A nanobody against an Acinetobacter immunity protein

A tryptophan on a target strand, next to a glutamine and near several leucines and isoleucines, was the most distinctive residue of this site. The target was an Immunity protein 63 domain-containing protein from Acinetobacter, possibly just one domain of it. All structures here came from a model, and every effect on binding was predicted from them rather than measured.

Target sequence: MANSLELESLVNKLISTYLLKGIQPDDLATALFEEEYEEFIITKNRTTDVLVVKLSFFEINDEDISTLHKFRYTYEMSTKTLIKIEQSIGAGKFKIQWDRSIVIQELMSSIGNLISPEDFKKMYLDNLPKDVSSKLYLVA

Starting nanobody: QVQLQESGGGLVQPGGSLRLSCAASGTDFVIYGMGWYRQAPGKERELVASITGLGDTDYAESVEGRFTISRDNVKNTLYLQMNSLKPEDTAMYYCRDLELRSWGQGTQVTVSS

Predicted starting complex, target first:
Amino acid sequence: MANSLELESLVNKLISTYLLKGIQPDDLATALFEEEYEEFIITKNRTTDVLVVKLSFFEINDEDISTLHKFRYTYEMSTKTLIKIEQSIGAGKFKIQWDRSIVIQELMSSIGNLISPEDFKKMYLDNLPKDVSSKLYLVA
Amino acid sequence: QVQLQESGGGLVQPGGSLRLSCAASGTDFVIYGMGWYRQAPGKERELVASITGLGDTDYAESVEGRFTISRDNVKNTLYLQMNSLKPEDTAMYYCRDLELRSWGQGTQVTVSS
Repeated sequence: MANSLELESLVNKLISTYLLKGIQPDDLATALFEEEYEEFIITKNRTTDVLVVKLSFFEINDEDISTLHKFRYTYEMSTKTLIKIEQSIGAGKFKIQWDRSIVIQELMSSIGNLISPEDFKKMYLDNLPKDVSSKLYLVA
Repeated sequence: QVQLQESGGGLVQPGGSLRLSCAASGTDFVIYGMGWYRQAPGKERELVASITGLGDTDYAESVEGRFTISRDNVKNTLYLQMNSLKPEDTAMYYCRDLELRSWGQGTQVTVSS
């Protein structure tokens, strides 16, 4: 009973993560007029189906200490879906702020702790609309 | 556009505990990095703790081991659990969305004997 509610919550989060598009390049570009970006660069690679937005800006605190922040947003172009967000601060290396695959992997692991793959397929994948369940099979 | 509202501040004795909350409204809270900052009177605003969209945390040395940042992605809420509070922790505490660079209004924490 408690595990059933937790399982349903985890499955709903998994589906939502598959459907989540994330912040879009045009939303980021809206800030161009209200932010002093040092760089804003869009790169497409049609062979890999990837679009990357790189942007940077200085963060200045009340004491006039400034630090360069760099952000890198990676998208799957065909689906317009955000794959990951990375950030570098100052001279630091890029660190992952968010990654769709990592979130999905962690959710699948948590689901696996509550239900066998066989029961999961029977209860959820076979009873979902075909287009949603086929996306879930690719992960399982 | 995200809006942030802090709560949970108050007056507490040294050694006490408080839990700050930051309610976020807007889309896609689960994606964004979040942070807690503080500003004591006459001092610079400083980063206290941060958490990524994946849940990785980082802390200022002055609070490490005493403060814990966490997030609830269902409720779109950021938390700061503050234990073993010291008078030096007295400040206005702010939450922040690190990607959109938004600030909350702040909540006052006062630690006095």

Numbering runs sequentially along each chain, with no antibody scheme. At the outset, the binder's CDR1 lay against that tryptophan, W98, while CDR2 made backbone hydrogen bonds with target Q97 and CDR3 reached the target's acidic E35 and E59.

The first mutant was E99M, at a CDR3 glutamate that rested against target F71. The swap was expected to hurt, and the model could not place the binder reliably. Methionine would ordinarily suit an aromatic neighbour, so the loss of the polar tip may have mattered.

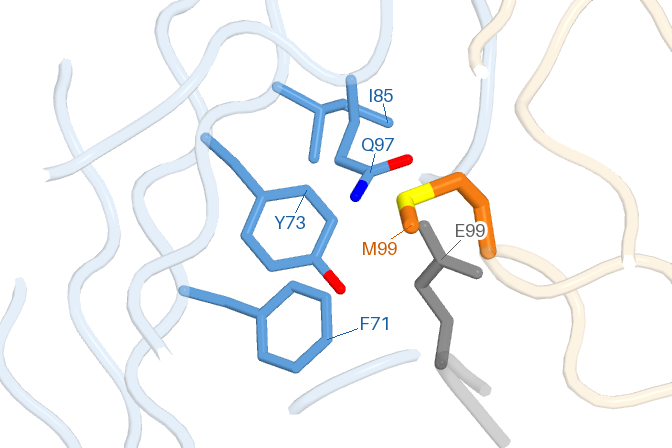
E99M beside target F71, Y73, I85 and Q97, with the old side chain gray, the new one orange and target residues blue. In every panel, a dashed line is a polar contact in that particular model; the text goes by what most predictions agree on, which may be fewer bonds.

E99Q/L100F changed the same glutamate and the adjacent leucine, which only grazed target I23. The modelled interface improved, and this became the working design. Q99 lay against target Y73 and I85, and F100 against I23. In CDR1, binder D28 gained target L20, and binder Y32 hydrogen-bonded to the I23 backbone and took over I85 from binder I31. A neutral amide probably suited this largely hydrophobic patch better than a charge, though the pair did not separate the swaps.

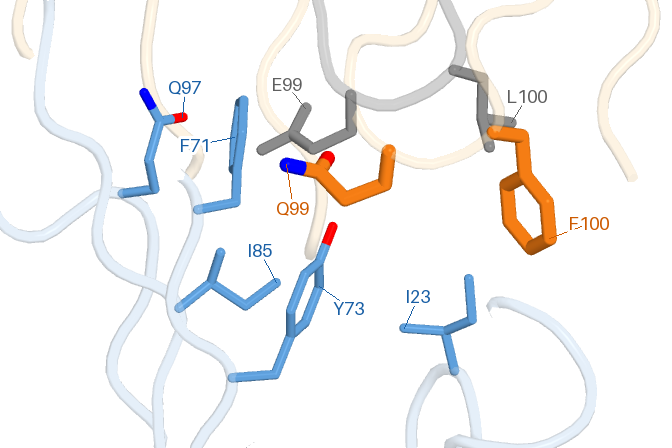
E99Q/L100F with target I23, F71, Y73, I85 and Q97.

Q99P put proline in place of the glutamine lying on target Y73 and I85. By the model, this mutant was less likely to bind. Proline kept Y73 but lost I85, presumably for lack of reach, and it offered no polar group.

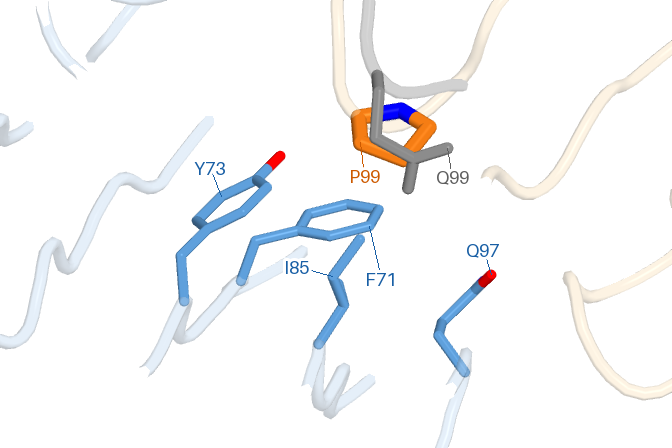
Q99P with target F71, Y73, I85 and Q97.

Q99F/F100V replaced that glutamine again, along with the phenylalanine on target I23. Together they were predicted to destabilize the complex. Yet F99 touched target F71, Y73, I85 and Q97, its backbone bonded to Y73, and V100 kept I23. Farther off, binder V30 gained target L20 and W98, while binder Y37 lost target E59 and binder L54 lost W98. The local contacts did not explain the result.

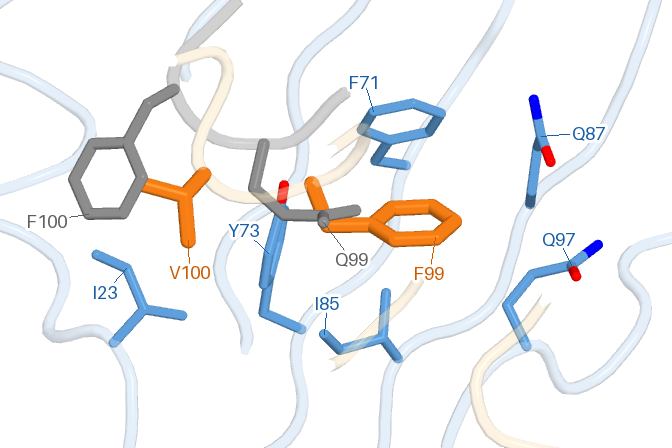
Q99F/F100V with target I23, F71, Y73, I85, Q87 and Q97.

I31V/G53D shortened a CDR1 isoleucine touching target L20 and W98, and added a side chain to the CDR2 glycine whose backbone paired with target Q97. The modelled interface improved greatly, and both swaps entered the working design. D53 kept the backbone pairing, made a further hydrogen bond involving Q97 and lay against W98. V31 only brushed W98, but binder V30 now met both L20 and W98, and the backbone of binder G33 bonded to Q97. Binder E61 also moved away from the like charge of target E63. The binder may have seated more snugly along the strand, though neither swap could be credited alone.

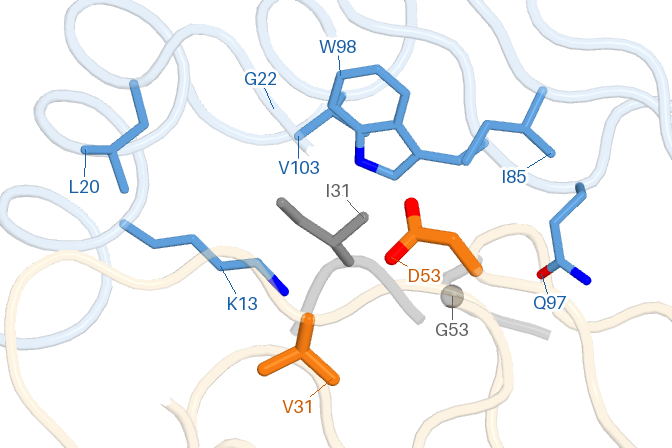
I31V/G53D with target L20, I85, Q97 and W98.

Y32I replaced the CDR1 tyrosine that contacted target I23, L82, I85 and W98 and hydrogen-bonded to the I23 backbone. It was expected to hurt badly, and no dependable complex emerged. Isoleucine is hydrophobic too, but it lacks the broad ring and the hydroxyl that probably let tyrosine cover this patch and anchor at its edge.

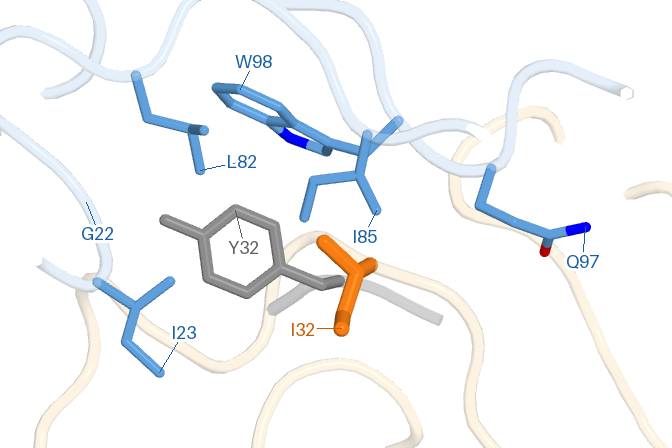
Y32I with target I23, L82, I85 and W98.

In L54G/R101L, the original leucine touched target I96 and I102, while the arginine lay on target F57 and formed a salt bridge with E35. The pair was predicted to destabilize the complex severely, leaving the binder's position uncertain. A hydrophobic contact and a charge pair were removed together, and either could have been responsible.

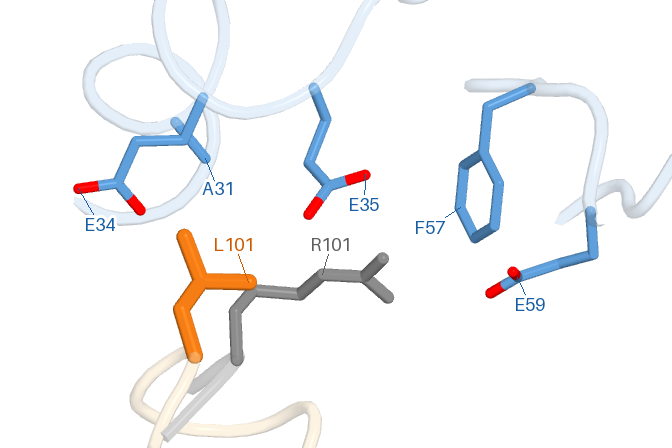
R101L laid onto the earlier design's pose, with target E35, F57 and E59.

V31H/Y32W enlarged both the valine at the edge of target W98 and the tyrosine in the hydrophobic patch. The model judged this mutant far less likely to bind and gave it no reliable placement. The added bulk may have crowded CDR1, and tryptophan could not supply tyrosine's hydroxyl.

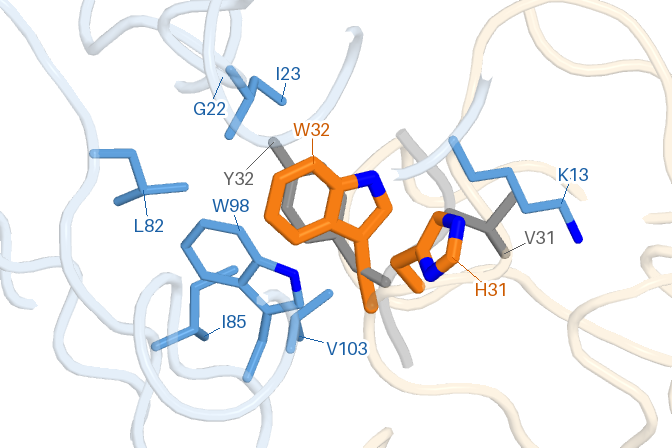
V31H/Y32W with target I23, L82, I85 and W98.

F100Y/R101Q added a hydroxyl to the ring on target I23 and neutralized the arginine paired with target E35. The modelled interface deteriorated sharply, with no trustworthy pose. Losing the positive charge beside an acidic patch was a plausible cause, but the tyrosine could also have contributed.

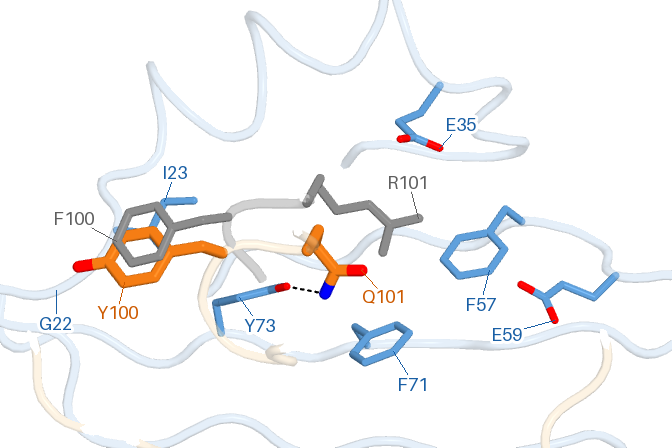
F100Y/R101Q with target I23, E35, F57 and E59.

G33D/Q99T altered the glycine whose backbone bonded to target Q97, and the glutamine that by now touched target F71, Y73 and I85 and hydrogen-bonded to Y73. These swaps were expected to hurt greatly, and the model could not settle on a complex. There may have been no room for aspartate so near the strand, and threonine was probably too short to stand in for glutamine.

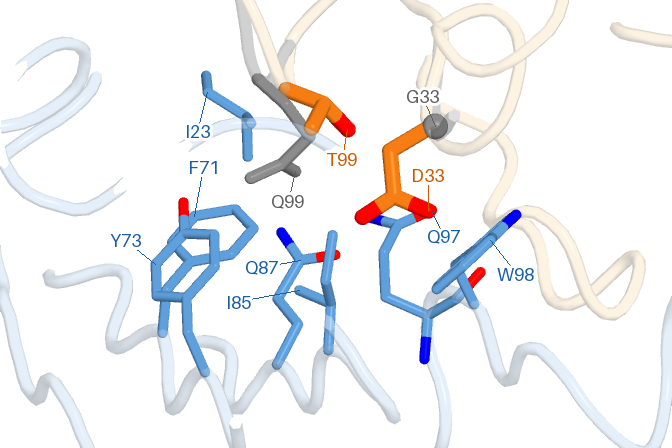
G33D/Q99T laid onto the earlier design's pose, with target F71, Y73, I85 and Q97.

F100L returned the phenylalanine on target I23 to the starting leucine. The reversion was predicted to stabilize the complex and was carried into the working design. Leucine made only glancing contact with I23, so the contacts did not account for the gain. The ring was dispensable here, which suggested that E99Q had driven the earlier paired improvement.

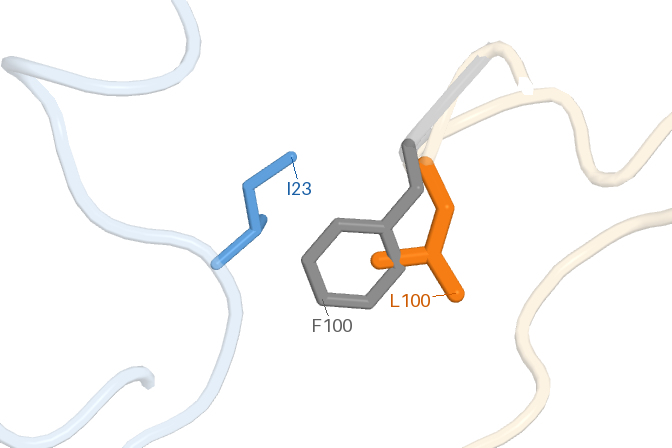
F100L with target I23.

V31A/L100D changed two residues in slight contact with the target, at W98 and I23 respectively. By the model, binding became much less likely, and the pose was unresolved. A charge beside hydrophobic I23 may have been costly, or alanine may have been too small to support CDR1.

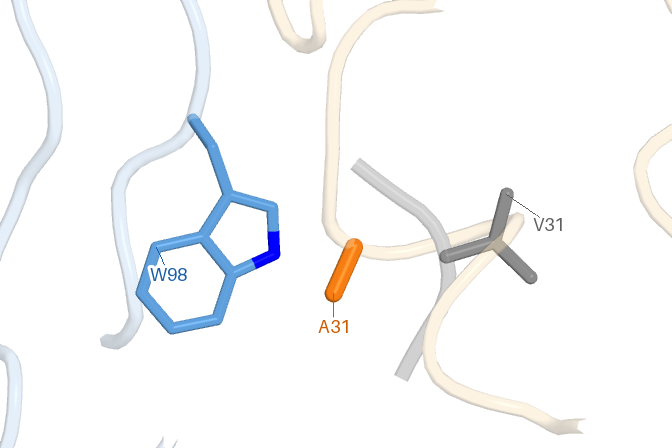
V31A laid onto the earlier design's pose, with target W98.

V31I/Q99V restored isoleucine beside target W98 and replaced the glutamine, which now hydrogen-bonded to both target Y73 and Q97. The modelled interface deteriorated markedly. I31 still only skimmed W98, while V99 touched target I23 and I85 but lost F71 and both hydrogen bonds. Binder R96 gained a salt bridge to target E59, while binder L47 lost touch with that residue. The missing amide seemed the likeliest cause, though it was not isolated.

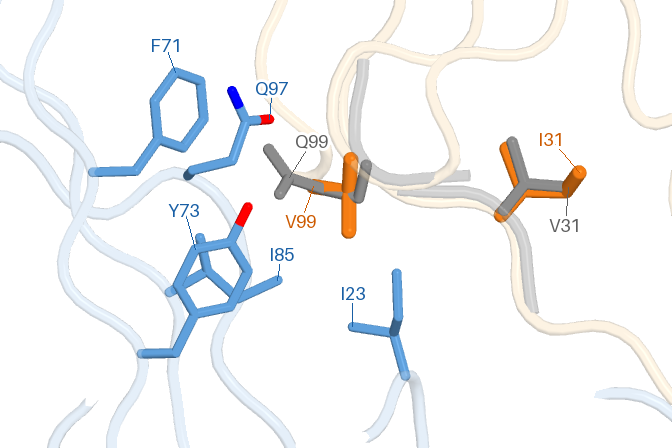
V31I/Q99V with target I23, F71, Y73, I85 and Q97.

L98E/Q99V combined the same glutamine swap with a charge at binder L98, which had lightly touched target Q97. The predicted destabilization was large, and no credible pose was found. Valine again could not make the amide's hydrogen bonds, leaving the glutamate's share unclear.

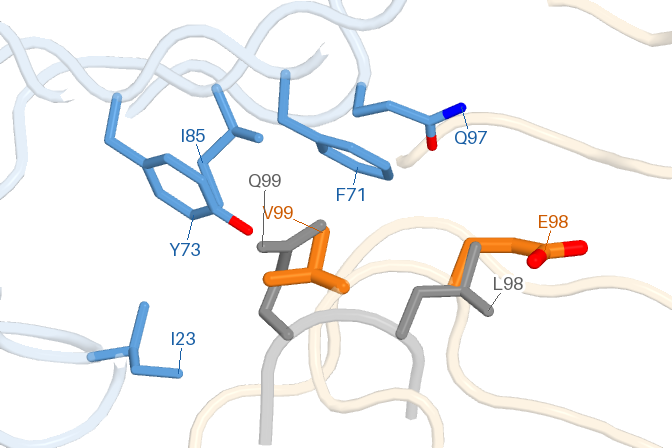
L98E/Q99V with target I23, F71, Y73, I85 and Q97.

D28E/Y32R lengthened the aspartate on target L20 and substituted arginine for the tyrosine on target L82, I85 and W98. This mutant was far less likely to bind, by the model, which could not position it with confidence. Arginine would have brought a charge into a hydrophobic patch, probably the greater disturbance of the two.

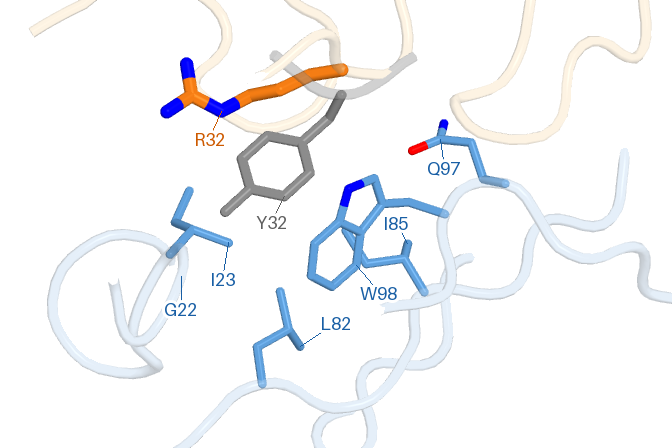
Y32R laid onto the earlier design's pose, with target I23, L82, I85 and W98.

D28A/L100I trimmed the aspartate on target L20 and exchanged the leucine near target I23 for its isomer. The modelled interface was essentially unchanged, and the working design stayed as it was. A28 and I100 each just brushed their partners, suggesting that neither the carboxylate nor the exact leucine shape mattered much.

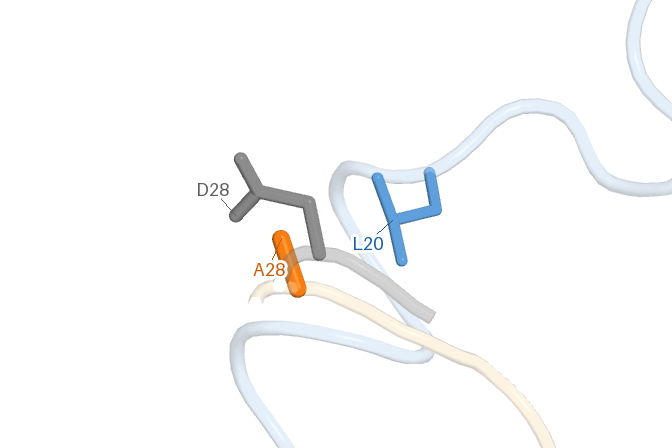
D28A with target L20.

V31I/Y32I placed isoleucines at the valine grazing target W98 and the tyrosine bonded to the target's I23 backbone. The pair was expected to hurt severely and yielded no reliable complex. Y32I alone had behaved similarly, and the larger neighbour did not make up for it.

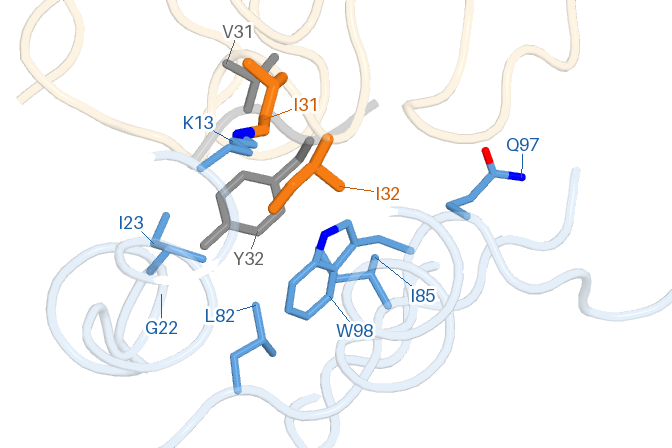
V31I/Y32I with target I23, L82, I85 and W98.

Y32T put a small hydroxyl-bearing side chain in place of the tyrosine spanning target L82, I85 and W98. The modelled interface deteriorated drastically, and the binder's placement was again uncertain. Threonine presumably could neither cover the patch nor carry its hydroxyl as far as the I23 backbone.

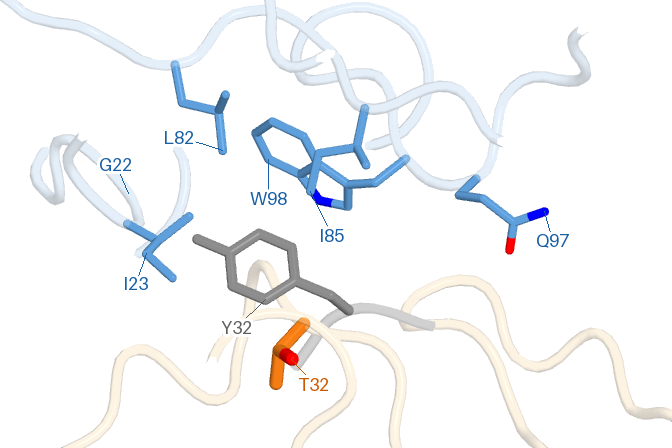
Y32T with target I23, L82, I85 and W98.

The best design overall carried I31V/G53D/E99Q, with position 100 back at leucine. It had a confidently modelled interface and was predicted to be far more likely to bind than the start.

Final nanobody: QVQLQESGGGLVQPGGSLRLSCAASGTDFVVYGMGWYRQAPGKERELVASITDLGDTDYAESVEGRFTISRDNVKNTLYLQMNSLKPEDTAMYYCRDLQLRSWGQGTQVTVSS

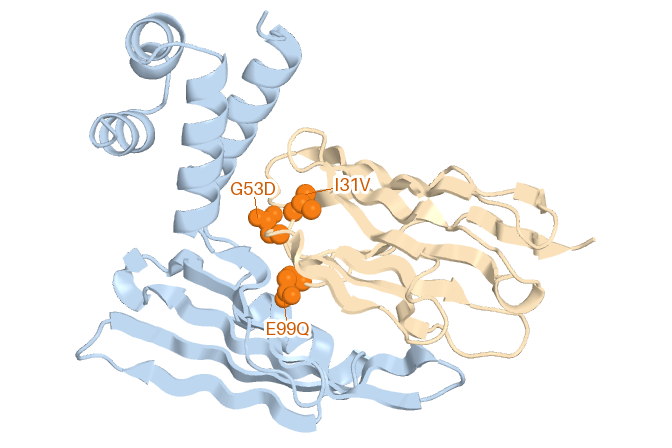
The whole final complex, with the target pale blue, the binder pale orange and side chains that differ from the start as orange spheres.

For this target, the predictions favored a tyrosine at binder position 32, covering target L82, I85 and W98 and bonding to the I23 backbone, and a glutamine at 99, lying on target F71, Y73 and I85 and bonding to Y73 and Q97. They favored V31 together with D53, whose backbone paired with target Q97, and a modest aliphatic residue at 100. Binder position 28 appeared tolerant of alanine.

The favored design also kept G33, L54 against target I96 and I102, and R101 paired with target E35, although these were only changed alongside other swaps. Its framework contacts, including those along target E59 to E63, went untested. The predictions argued against replacing Y32, giving up the long polar side chain at 99 and, less certainly, adding charge beside the hydrophobic patch or removing the positive charge facing E35.